# Mutating a minibinder against rubrerythrin

Rubrerythrin target sequence: MNEMTATNLKSAFGGESMAHMRYLQWGAAAKKEGFPNVANLFTAVAYAEQVHAASHFRELKNEVGDATVTAGAGFGMTNTSENLQGAIDGENHEVGQMYPAFIAVAELQGEKGSVRSFKFAIEAEKTHAALFTTAKAAVDTGKDFAENAVHVCDVCGYTLTGELESDCPVCKVKTDKFTTFSTEGHNCACC

Starting minibinder sequence: DAALVDKNLKESAELLAEKTGKYTADELYNMMKEFHAEYIASGAKNAGDNELYNKVMADIIEAVK

Here is the predicted structure of the unmutated complex.
Amino acid sequence: MNEMTATNLKSAFGGESMAHMRYLQWGAAAKKEGFPNVANLFTAVAYAEQVHAASHFRELKNEVGDATVTAGAGFGMTNTSENLQGAIDGENHEVGQMYPAFIAVAELQGEKGSVRSFKFAIEAEKTHAALFTTAKAAVDTGKDFAENAVHVCDVCGYTLTGELESDCPVCKVKTDKFTTFSTEGHNCACC
Amino acid sequence: DAALVDKNLKESAELLAEKTGKYTADELYNMMKEFHAEYIASGAKNAGDNELYNKVMADIIEAVK
């Protein structure tokens, strides 16, 4: 694998792994603040970030050995409105800056598996940014997120609410390849 | 480090010249160094070496389309 694409996969793995952990913490905080549907949204998106991290890690299967990984992350835990803004800012950075650069480098270097991994991630991150924005608008009016069920594609992390009726628009997998997260019961098909 | 960034830019310039045929590797490398200098001058002093490389590459690939 080309050295710069390997470095970028490791950075993306680190960033996605940190996003996963941050969203679990912000989800716990949202539940304590009385926003159980926002908590469920954070849990669902945390799983999507795990899907992205796992995909990047699989592309690194032949990059054996220890490495120091540097990745950007937003820190802090204040109130749910500000935590959602932190999530929105992180998702928008990934969509607008990080993944476009990683895709351009991977395409130049002919790293086709890495291009696929980054392209699946960027498309899913767009759905996360939109859902967190909707959730923040509700929280800013003192209301919970309206949806108590969130669907996540197990392959690319594409995330939606409402009826799960069609194939993933990003990776084209069937609806039985989605995991559904519900505010009551926290259904995890991957468990 | 700056030496690793410069090595990666030079190797990428050779590859980009080969794939596009629009500019020579030396021309692309000089353009990459100009973008790198402009990025530093714009206040990116806290950016890591890999972030600087990726930003330069995204800009050069777009510029030579």
């Amino acid at each position: 694998m080309n050295e710069m694409t390997a470095t970028n996969l490791k950075s993306a793995f680190g960033g996605e792994s940190m996003a996963h952990m941050r969203y679990l913490q912000w989800g716990a905080a949202a539940k304590k603040e009385g926003f159980p549907n926002v908590a469920n949204l954070f849990t669902a998106v945390a799983y999507a970030e795990q899907v992205h991290a796992a995909s990047h890690f699989r592309e690194l299967k032949n990059e054996v050995g220890d490495a120091t990984v540097t990745a950007g992350a937003g820190f802090g835990m204040t109130n749910t409105s500000e935590n959602l803004q932190g999530a929105i800012d992180g998702e928008n950075h990934e969509v607008g800056q990080m993944y476009p650069a990683f895709i351009a480098v991977a395409e130049l270097q002919g790293e086709k598996g890495s291009v696929r991994s980054f392209k699946f991630a960027i498309e899913a991150e767009k759905t996360h940014a939109a859902l967190f924005t909707t959730a923040k608008a509700a929280v800013d009016t003192g209301k919970d997120f309206a949806e108590n069920a969130v669907h996540v594609c197990d392959v690319c992390g594409y995330t939606l609410t409402g009826e799960l009726e069609s194939d993933c628009p990003v990776c084209k997998v069937k609806t039985d390849k989605f995991t559904t997260f519900s505010t009551e019961g926290h259904n995890c098909a991957c468990c | 480090d700056a030496a690793l960034v410069d090595k990666n830019l030079k190797e990428s310039a050779e590859l980009l010249a080969e794939k596009t045929g629009k500019y020579t590797a030396d021309e692309l490398y000089n353009m990459m160094k100009e973008f790198h200098a402009e990025y530093i001058a714009s206040g990116a002093k806290n950016a890591g070496d890999n972030e600087l490389y990726n930003k330069v590459m995204a800009d050069i690939i777009e510029a030579v389309k």

All structures here are computed, and the effects on binding are predictions that have not been tested by experiment.

## N54S and M57V

Both mutations lie in binder helix 3, where N54 hydrogen-bonds to target N8 and touches F102, and M57 rests on target V105. Predicted affinity increases sharply, and both are carried forward. S54 keeps the old contacts and adds target A101, while V57 stays on V105. Binder N50 gains a hydrogen bond to target N8, and binder E51 to target H93 and Q97, although binder Y53 leaves V105. The smaller side chains may let the helix seat better, but their contributions cannot be separated.

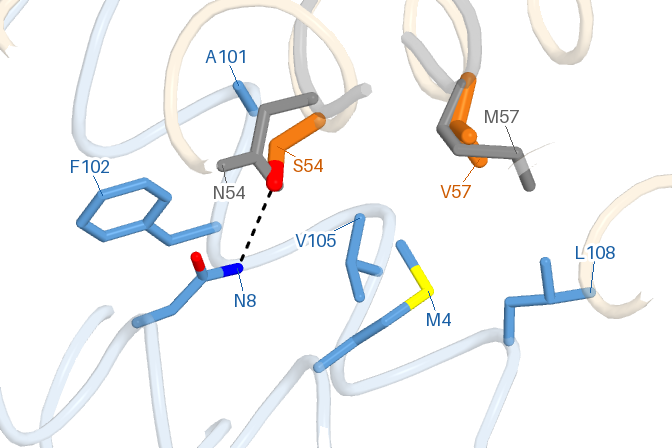
N54S and M57V, with old side chains in gray, new ones in orange, and target residues including N8, A101, F102 and V105 in blue. Only one of the repeated predictions is pictured each time, with dashes for its possible hydrogen bonds; the discussion ignores those that don't recur across predictions.

## F35R and N46F

Binder F35, in helix 2, has no stable target contact, while N46, in a loop, hydrogen-bonds to target Q97. The pair is predicted to be helpful and joins the best design so far. R35 also stays off the target, F46 lies against Q97, and binder A58 loses target A101. The ring's broad packing surface is a plausible source of the gain, though R35 could contribute indirectly.

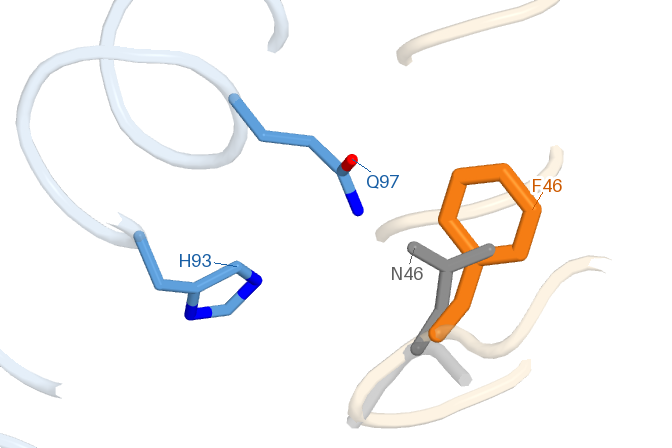
N46F beside target H93 and Q97.

## L16F and N50Q

L16, in binder helix 1, touches target L108, and N50, in helix 3, sits on target T7 while hydrogen-bonding to target N8. Predicted affinity decreases steeply. Both replacements keep those contacts, and binder K19 gains a hydrogen bond to the L108 backbone, but binder N8 and I61 lose target M4 and A104, respectively. Added bulk may shift the helices.

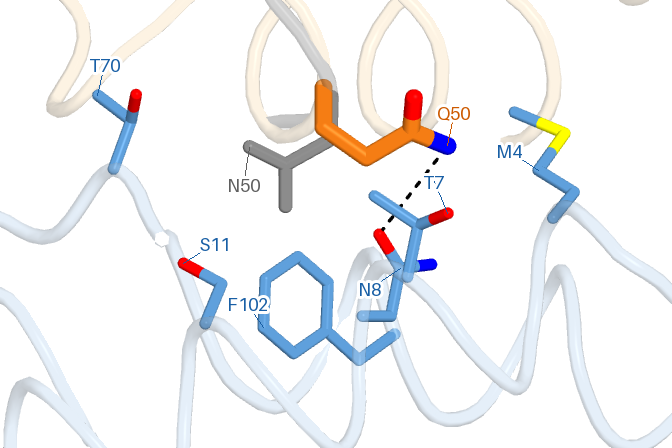
N50Q among target T7, N8, S11 and F102.

## K19Y and I61L

Binder K19 and I61 both touch target L108, and I61 also reaches A104. This mutant is predicted to be harmful. Y19 makes no lasting contact and L61 retains only L108, so thinner packing around this hydrophobic patch is the likely cost.

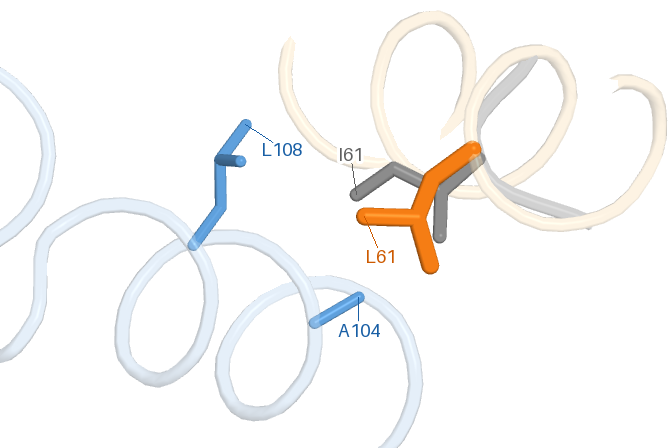
I61L with target A104 and L108.

## A47L and N50I

A47, in the binder loop, grazes target T70, A71, G72 and H93, while N50 engages target T7 and N8. Predicted affinity decreases. L47 meets target G72 and H93, and I50 spreads over target T7, N8, S11 and F102. However, isoleucine cannot make the hydrogen bond to N8, and binder E51 loses F102. These losses may outweigh the packing added here and elsewhere.

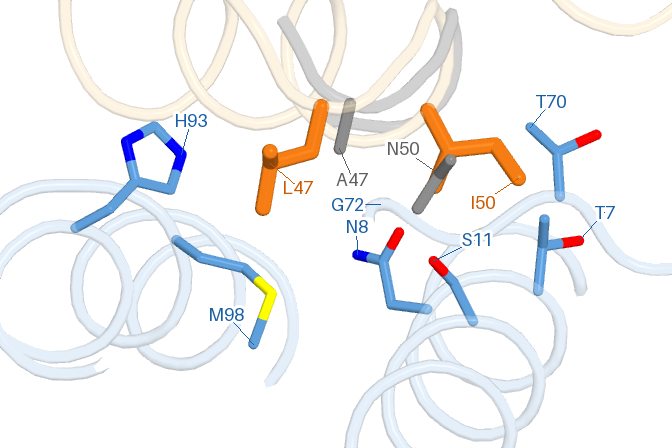
A47L and N50I near target T7, N8, S11, G72 and H93.

## A63L

A63, near the end of binder helix 3, has no regular partner on the target. Predicted affinity is essentially unchanged. Leucine finds no partner either, which probably explains the result.

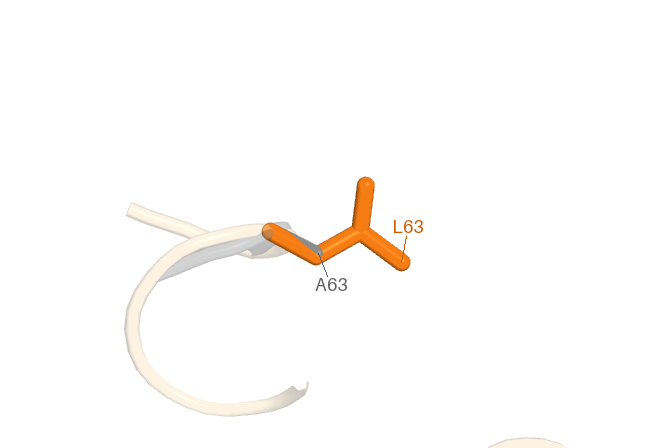
A63L, with no target residue near enough to draw.

## K45Q

K45, in the binder loop, only brushes target Q97. The mutation is predicted to be harmless. Glutamine touches Q97 just as lightly, and although binder N8 loses target M4, the lysine's charge appears dispensable.

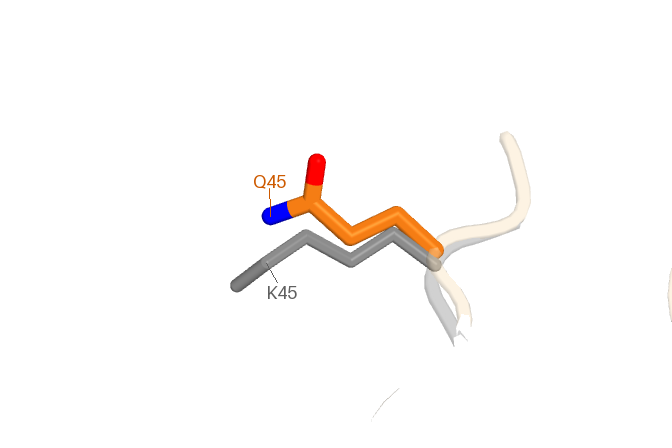
K45Q, with no target residue within drawing range.

## L16K and F46Y

Binder L16 lies against target L108, and F46 against target Q97. A large decrease in predicted affinity follows. The binder can no longer be placed reliably, so contacts cannot explain the loss. A charge beside hydrophobic L108 could be costly, but that is conjecture.

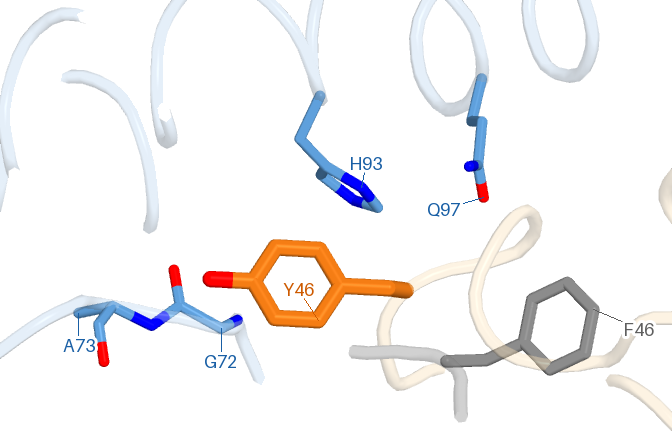
F46Y with target G72, A73, H93 and Q97.

## N8Y and M32F

The binder's own N8, in helix 1, touches target M4, while M32, in helix 2, lacks a steady contact. Predicted affinity hardly moves. Y8 keeps M4 and adds packing and a hydrogen bond with target E3, binder Y53 settles onto M4, and F32 remains unengaged. The extra contacts bring no evident benefit.

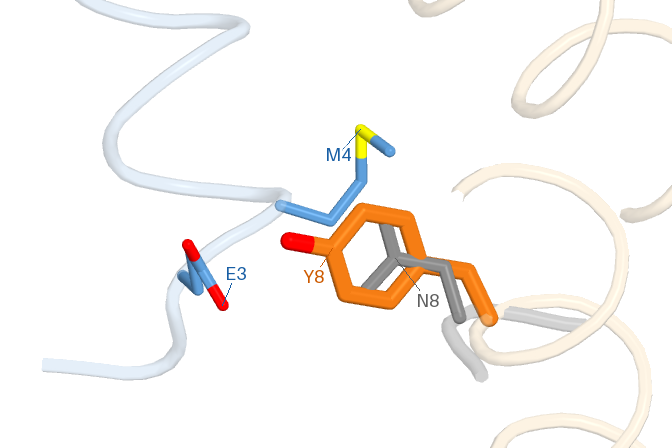
Binder N8Y beside target E3 and M4.

## L4K and N8G

In binder helix 1, L4 skims target E3 and N8 rests on target M4. Together the mutations are predicted to be harmless. K4 forms no salt bridge with E3, and G8 scarcely reaches M4. With both tyrosine and glycine tolerated, binder position 8 seems to contribute little.

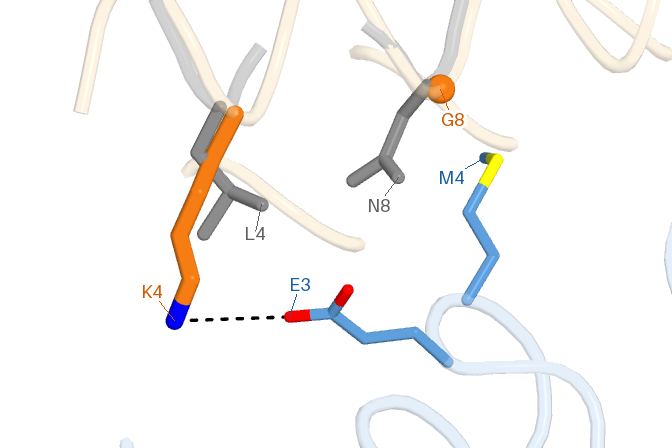
Binder L4K and N8G with target E3 and M4.

## F46Y and A47Y

In the binder loop, F46 covers target Q97, and A47 lightly touches target H93 and the T70–G72 stretch. Predicted affinity stays level. Y46 only brushes H93 and Q97, but Y47 packs against G72 and H93. Binder K45 and E51 also pack against H93, and the K45 backbone hydrogen-bonds to Q97, so gains may offset losses. Tolerance of Y46 here casts suspicion on L16K in the earlier pair, without proving it responsible.

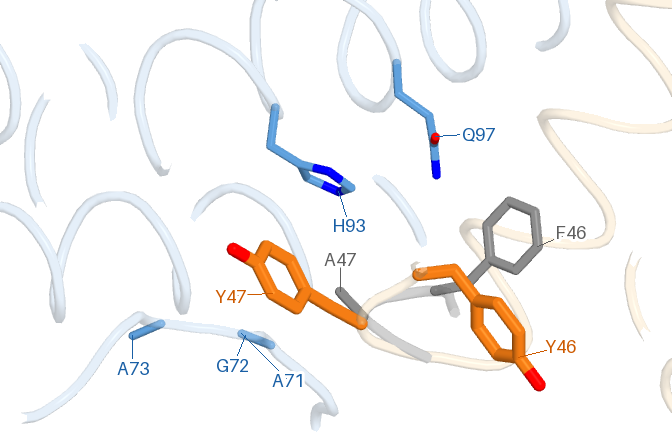
F46Y and A47Y near target G72, H93 and Q97.

## Y53V

In the best design so far, Y53 of helix 3 makes only glancing contact with target M4. Predicted affinity increases, and the mutation is kept. V53 packs against M4, and binder A47 now rests on target A71. Here the credit belongs to a single mutation, probably because a compact hydrophobic side chain fits beside the methionine better than a long aromatic one.

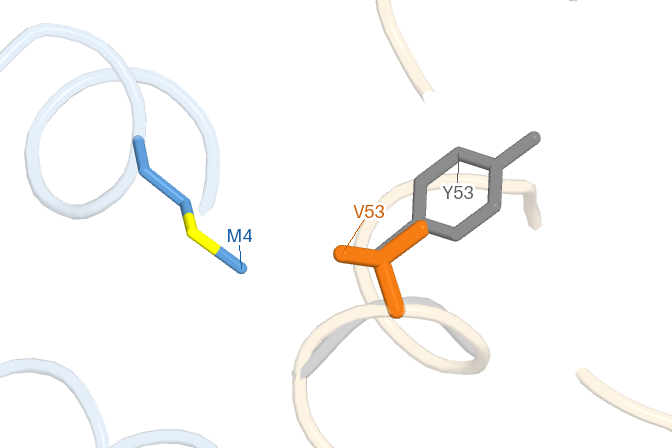
Y53V beside target M4.

## K19R

Binder K19 leans on target L108. There is no appreciable change in predicted affinity. Arginine preserves that packing and adds a hydrogen bond to the backbone of target E107, which may do little more than replace one with water.

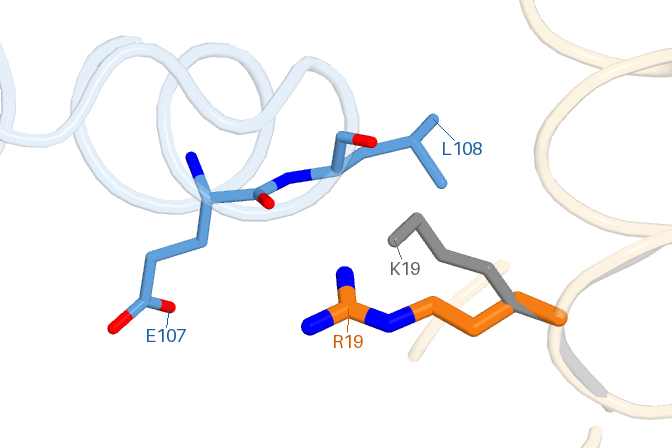
K19R with target E107 and L108.

## E51Q and S54F

Binder E51 hydrogen-bonds to target H93 and Q97 and touches M98 and F102. Binder S54 hydrogen-bonds to target N8 and sits against A101 and F102. The pair is predicted to be very harmful. No dependable bound arrangement emerges, so the new contacts are unknown. Phenylalanine may overfill the space that suits serine, and losing the glutamate's charge may also matter.

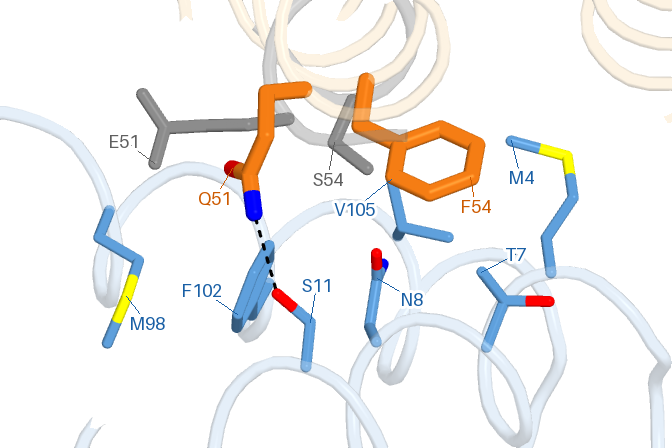
E51Q and S54F among target N8, M98, F102 and V105.

## L16Q and A47G

Binder L16 contacts target L108, and A47 contacts target A71. Predicted affinity remains about the same. Both contacts loosen, and binder I61 loses target A104, so none of the three appears essential.

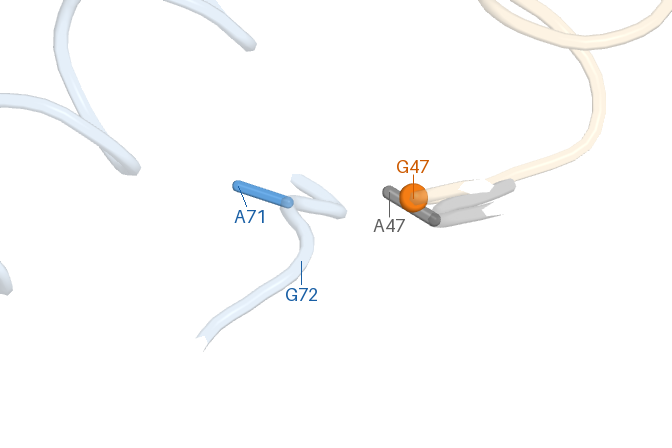
A47G beside target A71 and G72.

## The final design: F35R, N46F, Y53V, N54S and M57V

The best design overall is the Y53V mutant, which carries the four mutations kept earlier. Its predicted affinity is far higher than that of the start, and its interface is modeled with confidence.

Final sequence: DAALVDKNLKESAELLAEKTGKYTADELYNMMKERHAEYIASGAKFAGDNELVSKVVADIIEAVK

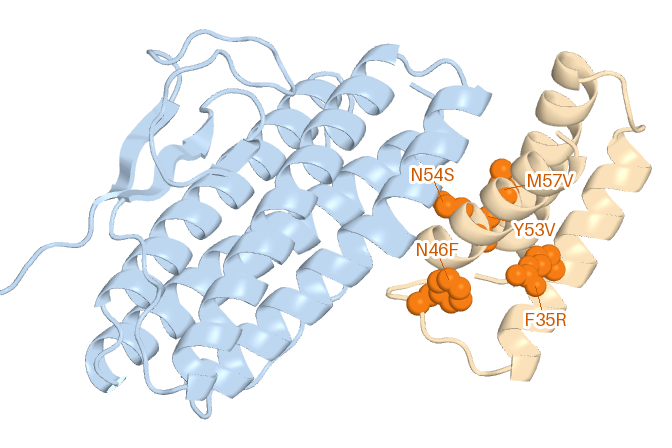
The final complex, with the target in pale blue, the binder in pale orange and the mutated side chains as orange spheres.

## What this target wants from a binder

The predictions favor an interface built on binder helix 3. Its polar center uses N50 and S54 to hydrogen-bond with target N8, and E51 with target H93 and Q97. Compact hydrophobic residues flank it: V53 on target M4, V57 on V105, and I61 on A104 and L108. Binder helix 1 adds a salt bridge from K7 to target E3 and surrounds L108 with L15, L16 and lysine or arginine at 19. In the binder loop, F46 suits target Q97.

The predictions argue against bulk at binder position 54, replacing N50 or E51, phenylalanine or lysine at 16, and combining K19Y with I61L, although each warning comes from paired mutations. Binder positions 4, 8, 32, 45 and 63 tolerate the substitutions tried, and extra contacts alone do not reliably raise predicted affinity.